# Swapping side chains on a nanobody against a bacterial antitoxin

The target was an antitoxin from the Rhizobium/Agrobacterium group.

Target sequence: MRTVMFSKARDELASLLDEVANDRTAIEIMRRDKASAILIDKREYEGMLETLYLMSTPANAKRLMDAIENANSGKVEYHDLID

Starting nanobody, numbered sequentially: QVQLVESGGGLVQPGGSLRLSCAASGSDFRPASMGWYRQAPGKQRELVAHITLLGSTKYADSVKGRFTISRDNAKNTVYLQMNSLKPEDTAVYYCNEILTLYGFGISRPIEIPSSWGQGTQVTVSS

In silico complex, binder last:
Amino acid sequence: MRTVMFSKARDELASLLDEVANDRTAIEIMRRDKASAILIDKREYEGMLETLYLMSTPANAKRLMDAIENANSGKVEYHDLID
Amino acid sequence: QVQLVESGGGLVQPGGSLRLSCAASGSDFRPASMGWYRQAPGKQRELVAHITLLGSTKYADSVKGRFTISRDNAKNTVYLQMNSLKPEDTAVYYCNEILTLYGFGISRPIEIPSSWGQGTQVTVSS
């Protein structure tokens, strides 16, 4: 995980946002005398929360595993939707 | 397995509004993400609206600004508010659970619907 200081993050925020979206990795933003923060792609964050949610029961966990297997075999649909 | 029941369709004039509902039948309904789809006669089913577990929404270009997807987790219900309806919106509308995969070696979201219900007919005619 890459770490950047607050001043660099402020000056380069647009490129850092593109980086986390493209690389699928988080960036730590460090602040002097304050807690650090994590910059992460929104889709990565929502995927982690959905995974935790689905792991709550065996039936949901099975649906998640089947979906991953389908994605790995190419049996999926891509959709062009607008926020 | 989740069984979903669509309702709220009907006949409406152009420019009118309808609110569709999607509710579970006979099982625990705990979807992470939900979508609304539509299928006109002789056409492929298309995704028109999507809502995530946290409430983020996306829309097809043809409905953006006119349709609003929402969810009520207390009632286990998903809604599609359709405003400014056009004849081109005439279709059978379906809801479905979507398992949104991202970060499992997948570079963009993949939506995998489960089982289809009967749908609800929306007809927009002058």

Every structure and binding outcome here was computed, and none was measured.

## Trial 1: I106->V/R108->N

The CDR3 swaps I106->V/R108->N made no real change to predicted binding, so the starting design remained the reference. I106 had only grazed target A71, and R108 target Y78. Both shorter replacements settled against those same partners, but binder L99 lost target R63 and binder I112 lost target V76, perhaps cancelling the gain.

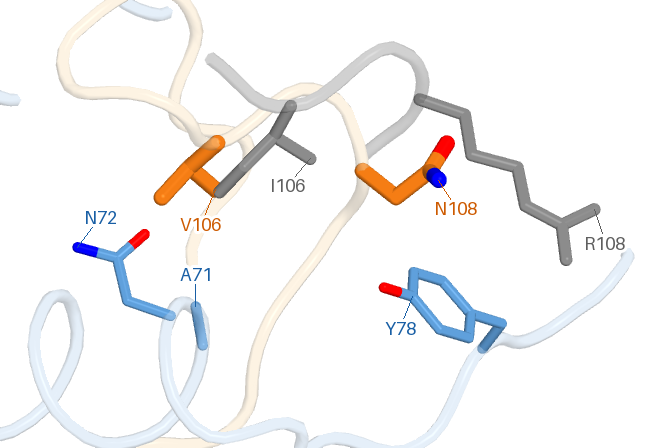
I106->V/R108->N, with old side chains in gray, new ones in orange, and target A71, N72 and Y78 in blue. In every panel, a dashed line is a polar contact in that particular model; the description keeps to bonds found in a majority of the models.

## Trial 2: Y102->H

The bottom line on Y102->H in CDR3 was that predicted binding held steady, and the reference stood. The tyrosine had rested against target R43 and E44. Histidine offered a smaller polar ring, but its placement was too uncertain to say whether it did the same job.

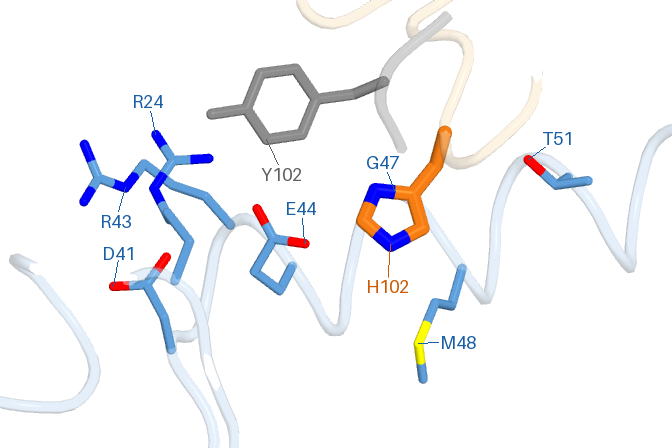
Y102->H near target R43, E44, G47 and M48.

## Trial 3: L99->D/Y102->G

Against the reference, L99->D/Y102->G lowered predicted affinity and was dropped. L99 had lain against target L54 and R63, and Y102 against target R43 and E44. No reliable pose emerged. Putting a charge beside a leucine could have been costly, as could removing the ring.

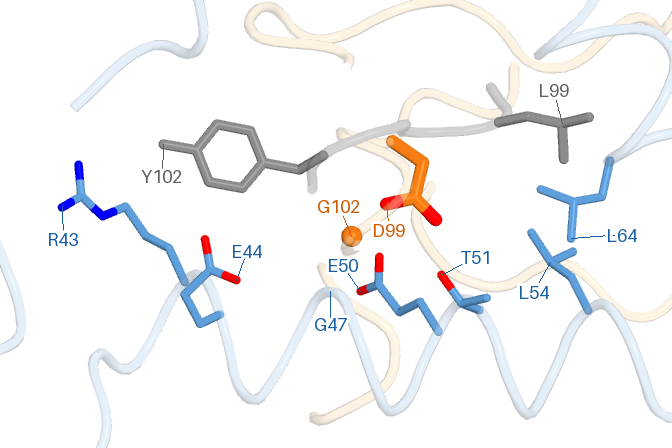
L99->D/Y102->G with target R43, E44, L54 and L64.

## Trial 4: R108->K

No binding change was predicted for R108->K, which was not kept. Lysine preserved the positive charge of a CDR3 arginine that scarcely reached target Y78. There may have been little to lose, though the new pose was uncertain.

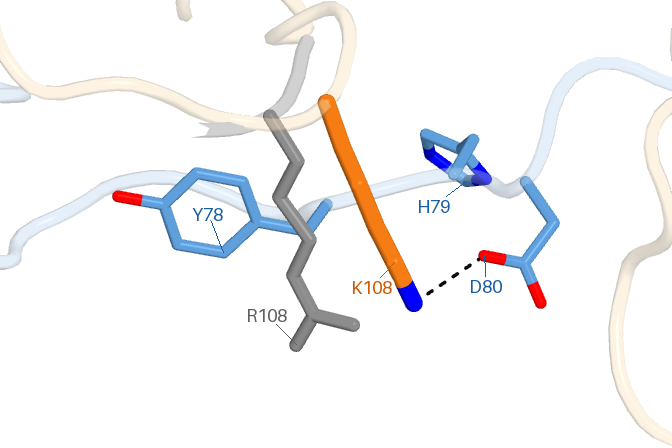
R108->K near target Y78, H79 and D80.

## Trial 5: S107->A

S107->A left modelled binding essentially unaffected, and serine stayed. This CDR3 residue had just brushed target R24, whereas the alanine variant made a backbone hydrogen bond to it. That bond was apparently worth little overall.

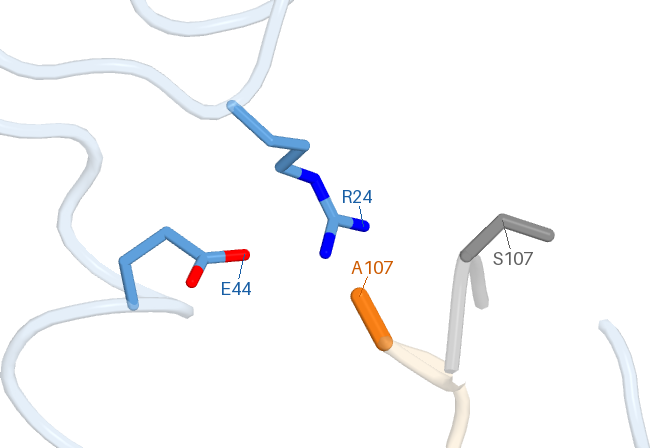
S107->A with target R24 and E44.

## Trial 6: P31->D

With the reference as baseline, P31->D in CDR1 reduced computed affinity and was set aside. Proline had made only glancing contact with target Y53, and aspartate could not be placed reliably, so the contacts did not explain the loss. Proline's restricted backbone may have helped shape the loop.

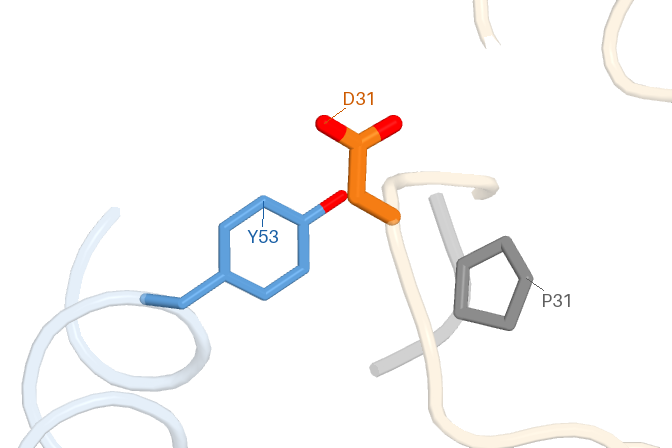
P31->D beside target Y53, with the variant laid onto the earlier design's pose.

## Trial 7: Y102->D/I112->V

The predicted change for Y102->D/I112->V was a decrease in binding, so neither swap was kept. Y102 had leaned on target R43 and E44, and I112 on target A67 and V76. Aspartate might have been repelled by E44, and valine offered less hydrophobic surface, but without a dependable pose both ideas remained guesses.

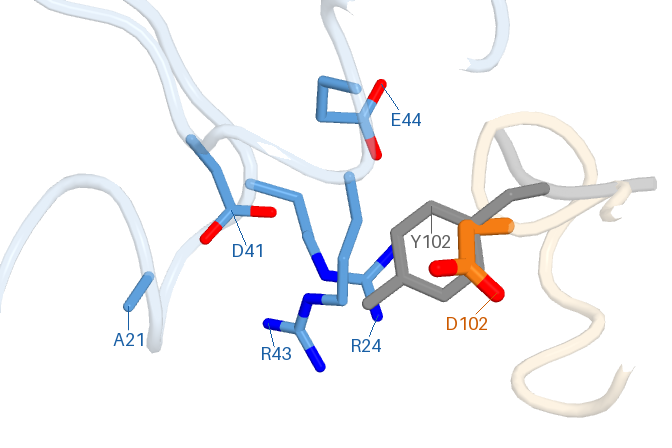
Y102->D near target R24, D41, R43 and E44.

## Trial 8: F104->R

F104->R came out about even in predicted binding, leaving the reference in place. The CDR3 phenylalanine had touched target T51 and I68, while arginine found no lasting partner. New contacts elsewhere, including binder H50 against target L81, may have compensated.

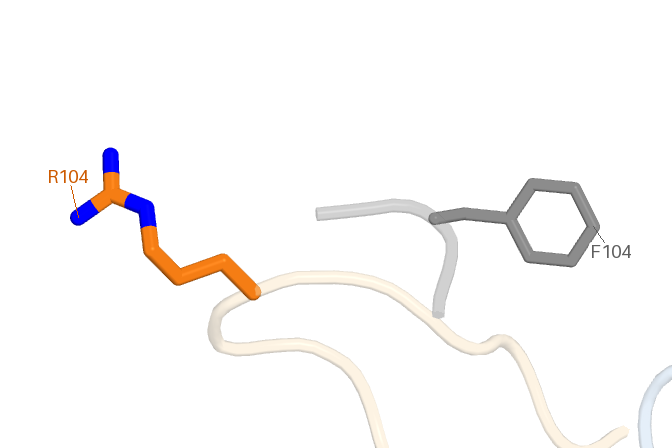
F104->R, with the old binder laid onto the new pose and no target residue near enough to draw.

## Trial 9: F104->I

F104->I kept expected affinity at the reference level and was not adopted. Isoleucine retained the hydrophobic contact with target I68 but gave up target T51. Together with the arginine result, this suggested that the ring at 104 was dispensable in this background.

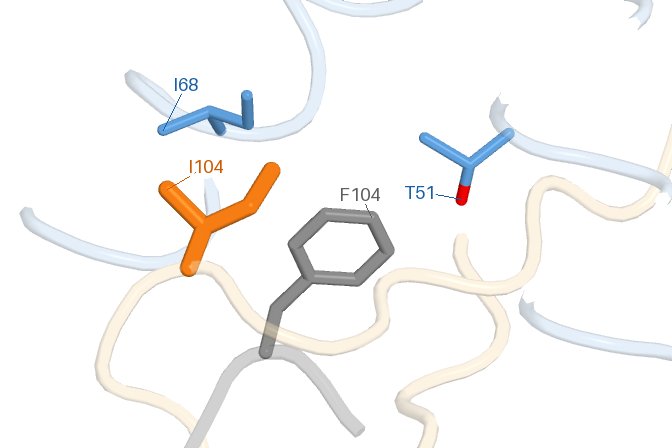
F104->I with target T51 and I68.

## Trial 10: L101->F

For L101->F in CDR3, the computed change was an increase in binding, and this variant became the reference. Leucine had sat against target A67 and I68, yet the larger ring only skimmed target G47 and T51, so its own contacts did not explain the gain.

The benefit may have come from adjustments elsewhere. Binder K58 traded target L81 for a salt bridge with target D83, binder R30 gained a backbone hydrogen bond to target N60, and binder I106 met target I68. Binder L99, however, lost target L54 and R63.

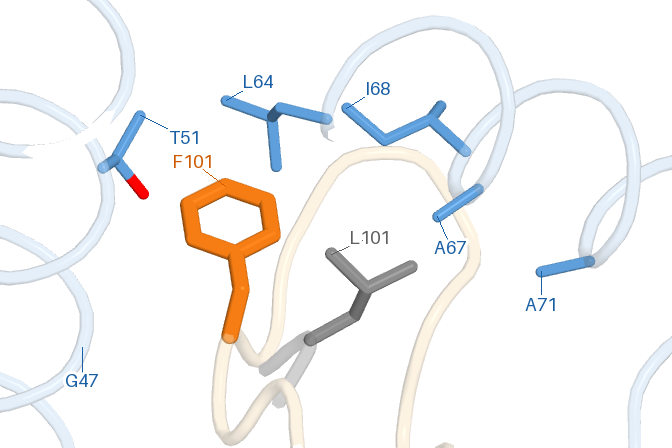
L101->F among target G47, T51, A67 and I68.

## Trial 11: F101->R/E111->S

The upshot of F101->R/E111->S was poorer predicted binding, and the pair was discarded. Arginine brought a charge to the position near target G47 and T51. Serine replaced a glutamate that had hydrogen-bonded to target H79, albeit beside the like-charged target E77. The pose was unresolved, and either swap could have been responsible.

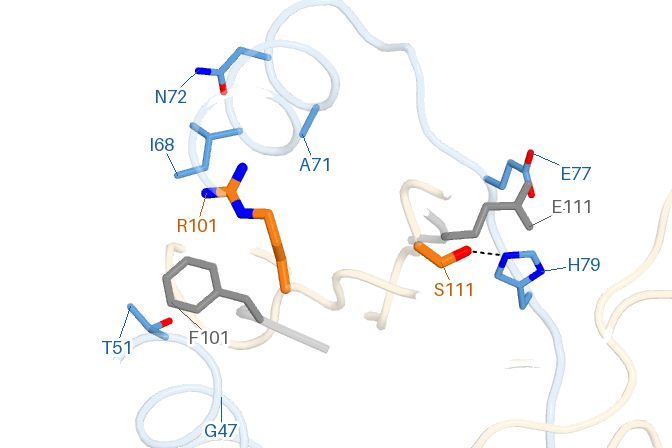
F101->R/E111->S with target G47, T51, E77 and H79.

## Trial 12: E111->Y

Relative to the reference, E111->Y in CDR3 raised predicted affinity greatly and was carried forward. Glutamate had bonded to target H79 while crowding the acidic target E77. Tyrosine removed that charge, lay along target H79, D80 and L81, and formed a backbone-to-backbone hydrogen bond with H79.

The pose shifted, with binder framework Y37 now bonding to target H79 and binder L53 reaching target L49, although the K58 salt bridge and binder S56's bond to target E46 were lost. Relief of repulsion and a broad ring against this target loop probably both helped.

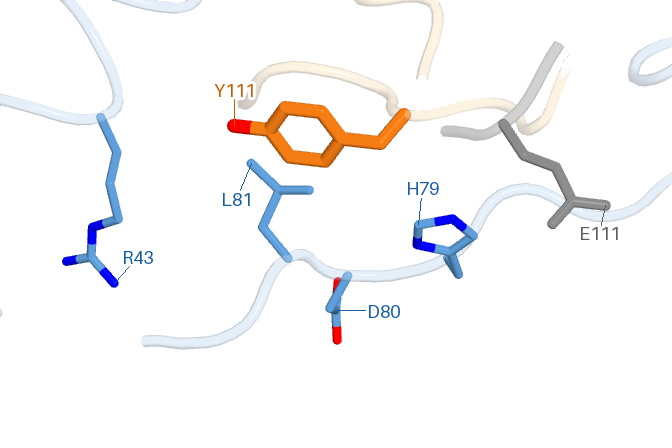
E111->Y with target H79, D80 and L81, the old binder laid onto the new pose.

## Trial 13: S56->T/I110->L

Predicted binding increased with S56->T/I110->L, which became the reference. In CDR2, serine had hydrogen-bonded only to target K42, while threonine reached both K42 and E46, perhaps because its methyl group oriented the hydroxyl. In CDR3, leucine rested on target Y78 as isoleucine had, and binder P113 picked up target V76. Neither swap was tested alone, so the credit could not be divided.

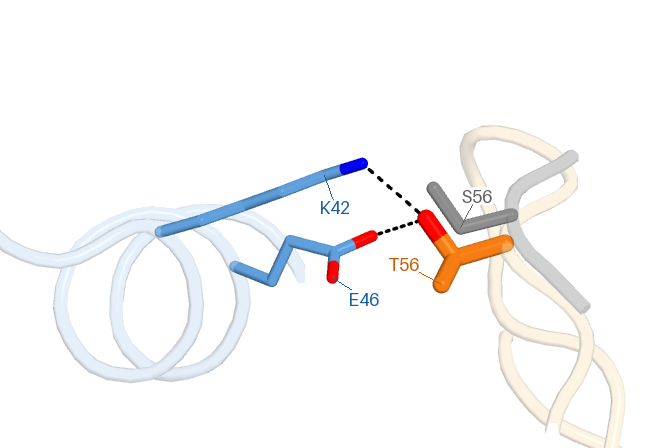
S56->T with target K42 and E46.

## Trial 14: R30->L/P113->H

The bottom line on R30->L/P113->H was much poorer modelled binding, and the reference held. In CDR1, leucine kept R30's backbone hydrogen bond to target Y53 but lost the one to target N60. In CDR3, proline had nestled against target V76 and H79, whereas histidine made no stable contact. Binder Y37 also lost its bond to H79. A looser hold on that loop was a plausible cause, though both swaps may have contributed.

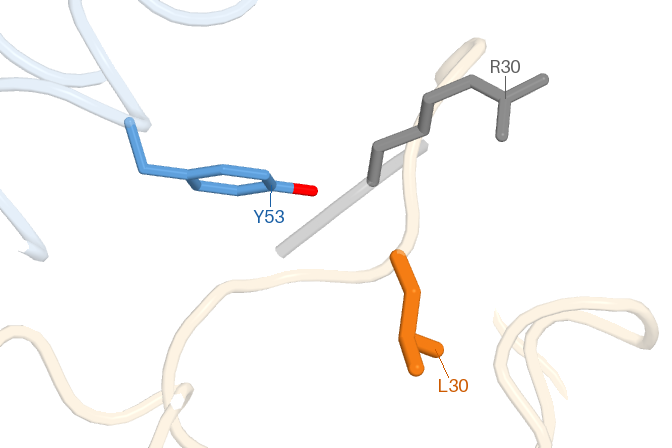
R30->L beside target Y53.

## Trial 15: F101->G/P113->V

Compared with the reference, F101->G/P113->V sharply lowered predicted affinity and was rejected. F101 had by now settled against target I68, while glycine hardly reached target E50. Valine failed to replace proline against target V76 and H79. The pose moved, and binder L53 lost target E50. Removing a ring and a proline together probably cost CDR3 both contact surface and rigidity.

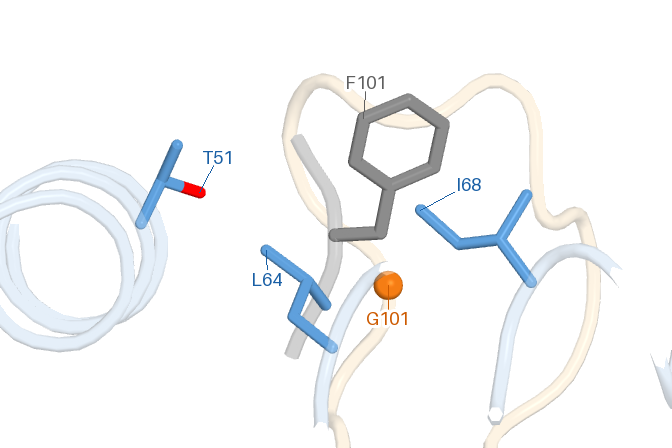
F101->G with target T51, L64 and I68.

## Trial 16: T100->Q

Computed binding decreased with T100->Q, so threonine stayed. This CDR3 residue had fitted against target G47 and E50, with a hydrogen bond to E50 and a backbone hydrogen bond to target T51. Glutamine still touched E50 but made neither bond. Its longer side chain seemed ill suited to so close an approach to the helix.

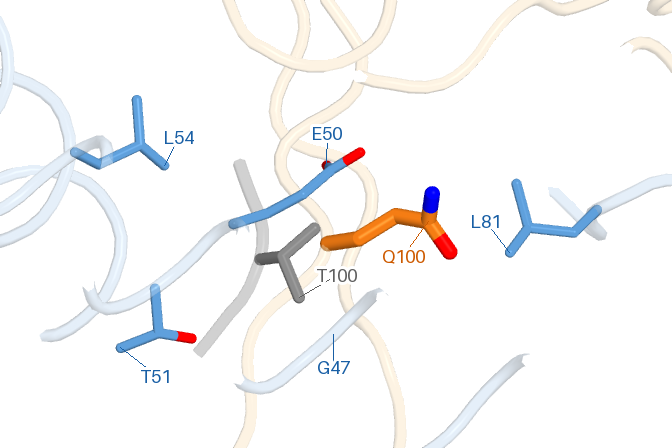
T100->Q with target G47, E50 and T51.

## Trial 17: Y111->A/I112->Y

Y111->A/I112->Y came out with far weaker predicted binding and was not kept. Alanine merely brushed target E77 and H79, giving up tyrosine's backbone bond and its spread over target H79 to L81. I112 had nested among target A67, I68, V76 and Y78, but the new tyrosine met target R63 instead. The pair probably left too little bulk at one position and too much at the next.

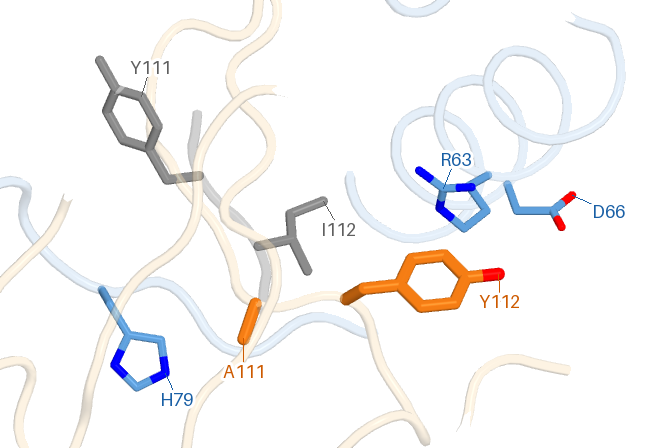
Y111->A/I112->Y with target R63, D66 and H79, the old binder laid onto the new pose.

## Trial 18: L99->F/Y111->V

With the reference as baseline, L99->F/Y111->V lowered expected affinity and was dropped. Phenylalanine kept leucine's contact with target L54 but exchanged target R63 and L64 for A67. Valine still touched target H79, but lost D80 and L81, and its backbone bond moved to target E77. Binder T100 also lost its close fit to the helix. Either swap could have displaced CDR3.

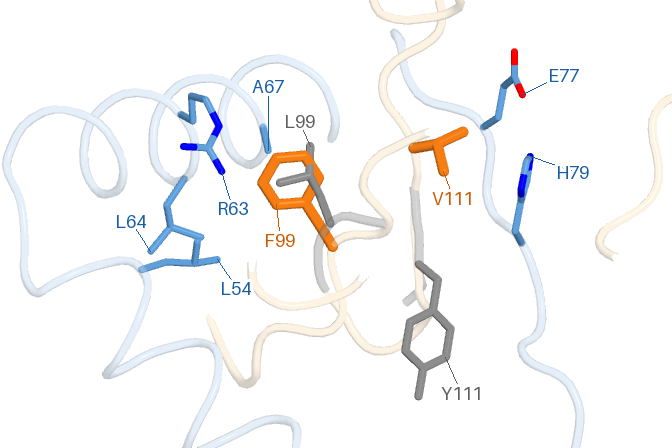
L99->F/Y111->V with target L54, A67, E77 and H79, the old binder laid onto the new pose.

## The final design

The best design came from trial 13 and carried S56->T/L101->F/I110->L/E111->Y. It was predicted to bind far better than the start, with a confidently modelled interface.

Final sequence: QVQLVESGGGLVQPGGSLRLSCAASGSDFRPASMGWYRQAPGKQRELVAHITLLGTTKYADSVKGRFTISRDNAKNTVYLQMNSLKPEDTAVYYCNEILTFYGFGISRPLYIPSSWGQGTQVTVSS

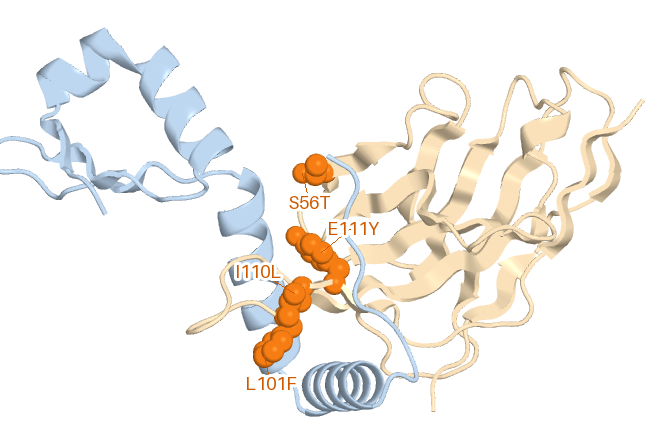
The whole final complex, with the target in pale blue, the binder in pale orange and the side chains that differ from the start as orange spheres.

## What this target wanted from a binder

The predictions favored a CDR3 lying closely along the target's C-terminal loop. The clearest preference was for tyrosine over glutamate at binder 111, covering target H79 to L81. Beside it, the aliphatic I112 bridged the target's A67 and I68 to V76 and Y78, and the compact P113 met target V76 and H79.

On the target helices, the models favored phenylalanine over leucine at binder 101 and a short, hydrogen-bonding threonine at 100, facing target E50. The best design also kept leucine at 99 against target L54 and L64, and a hydroxyl at 56 for target K42 and E46.

The swaps tried at binder 104 and 106 to 108 made little predicted difference. The predictions argued against aspartate at 31 and glutamine at 100. On the less certain evidence of paired swaps, they also disfavored acids at 99 or 102, glycine or arginine at 101, small side chains at 111, extra bulk at 99 or 112, and replacing the proline at 113.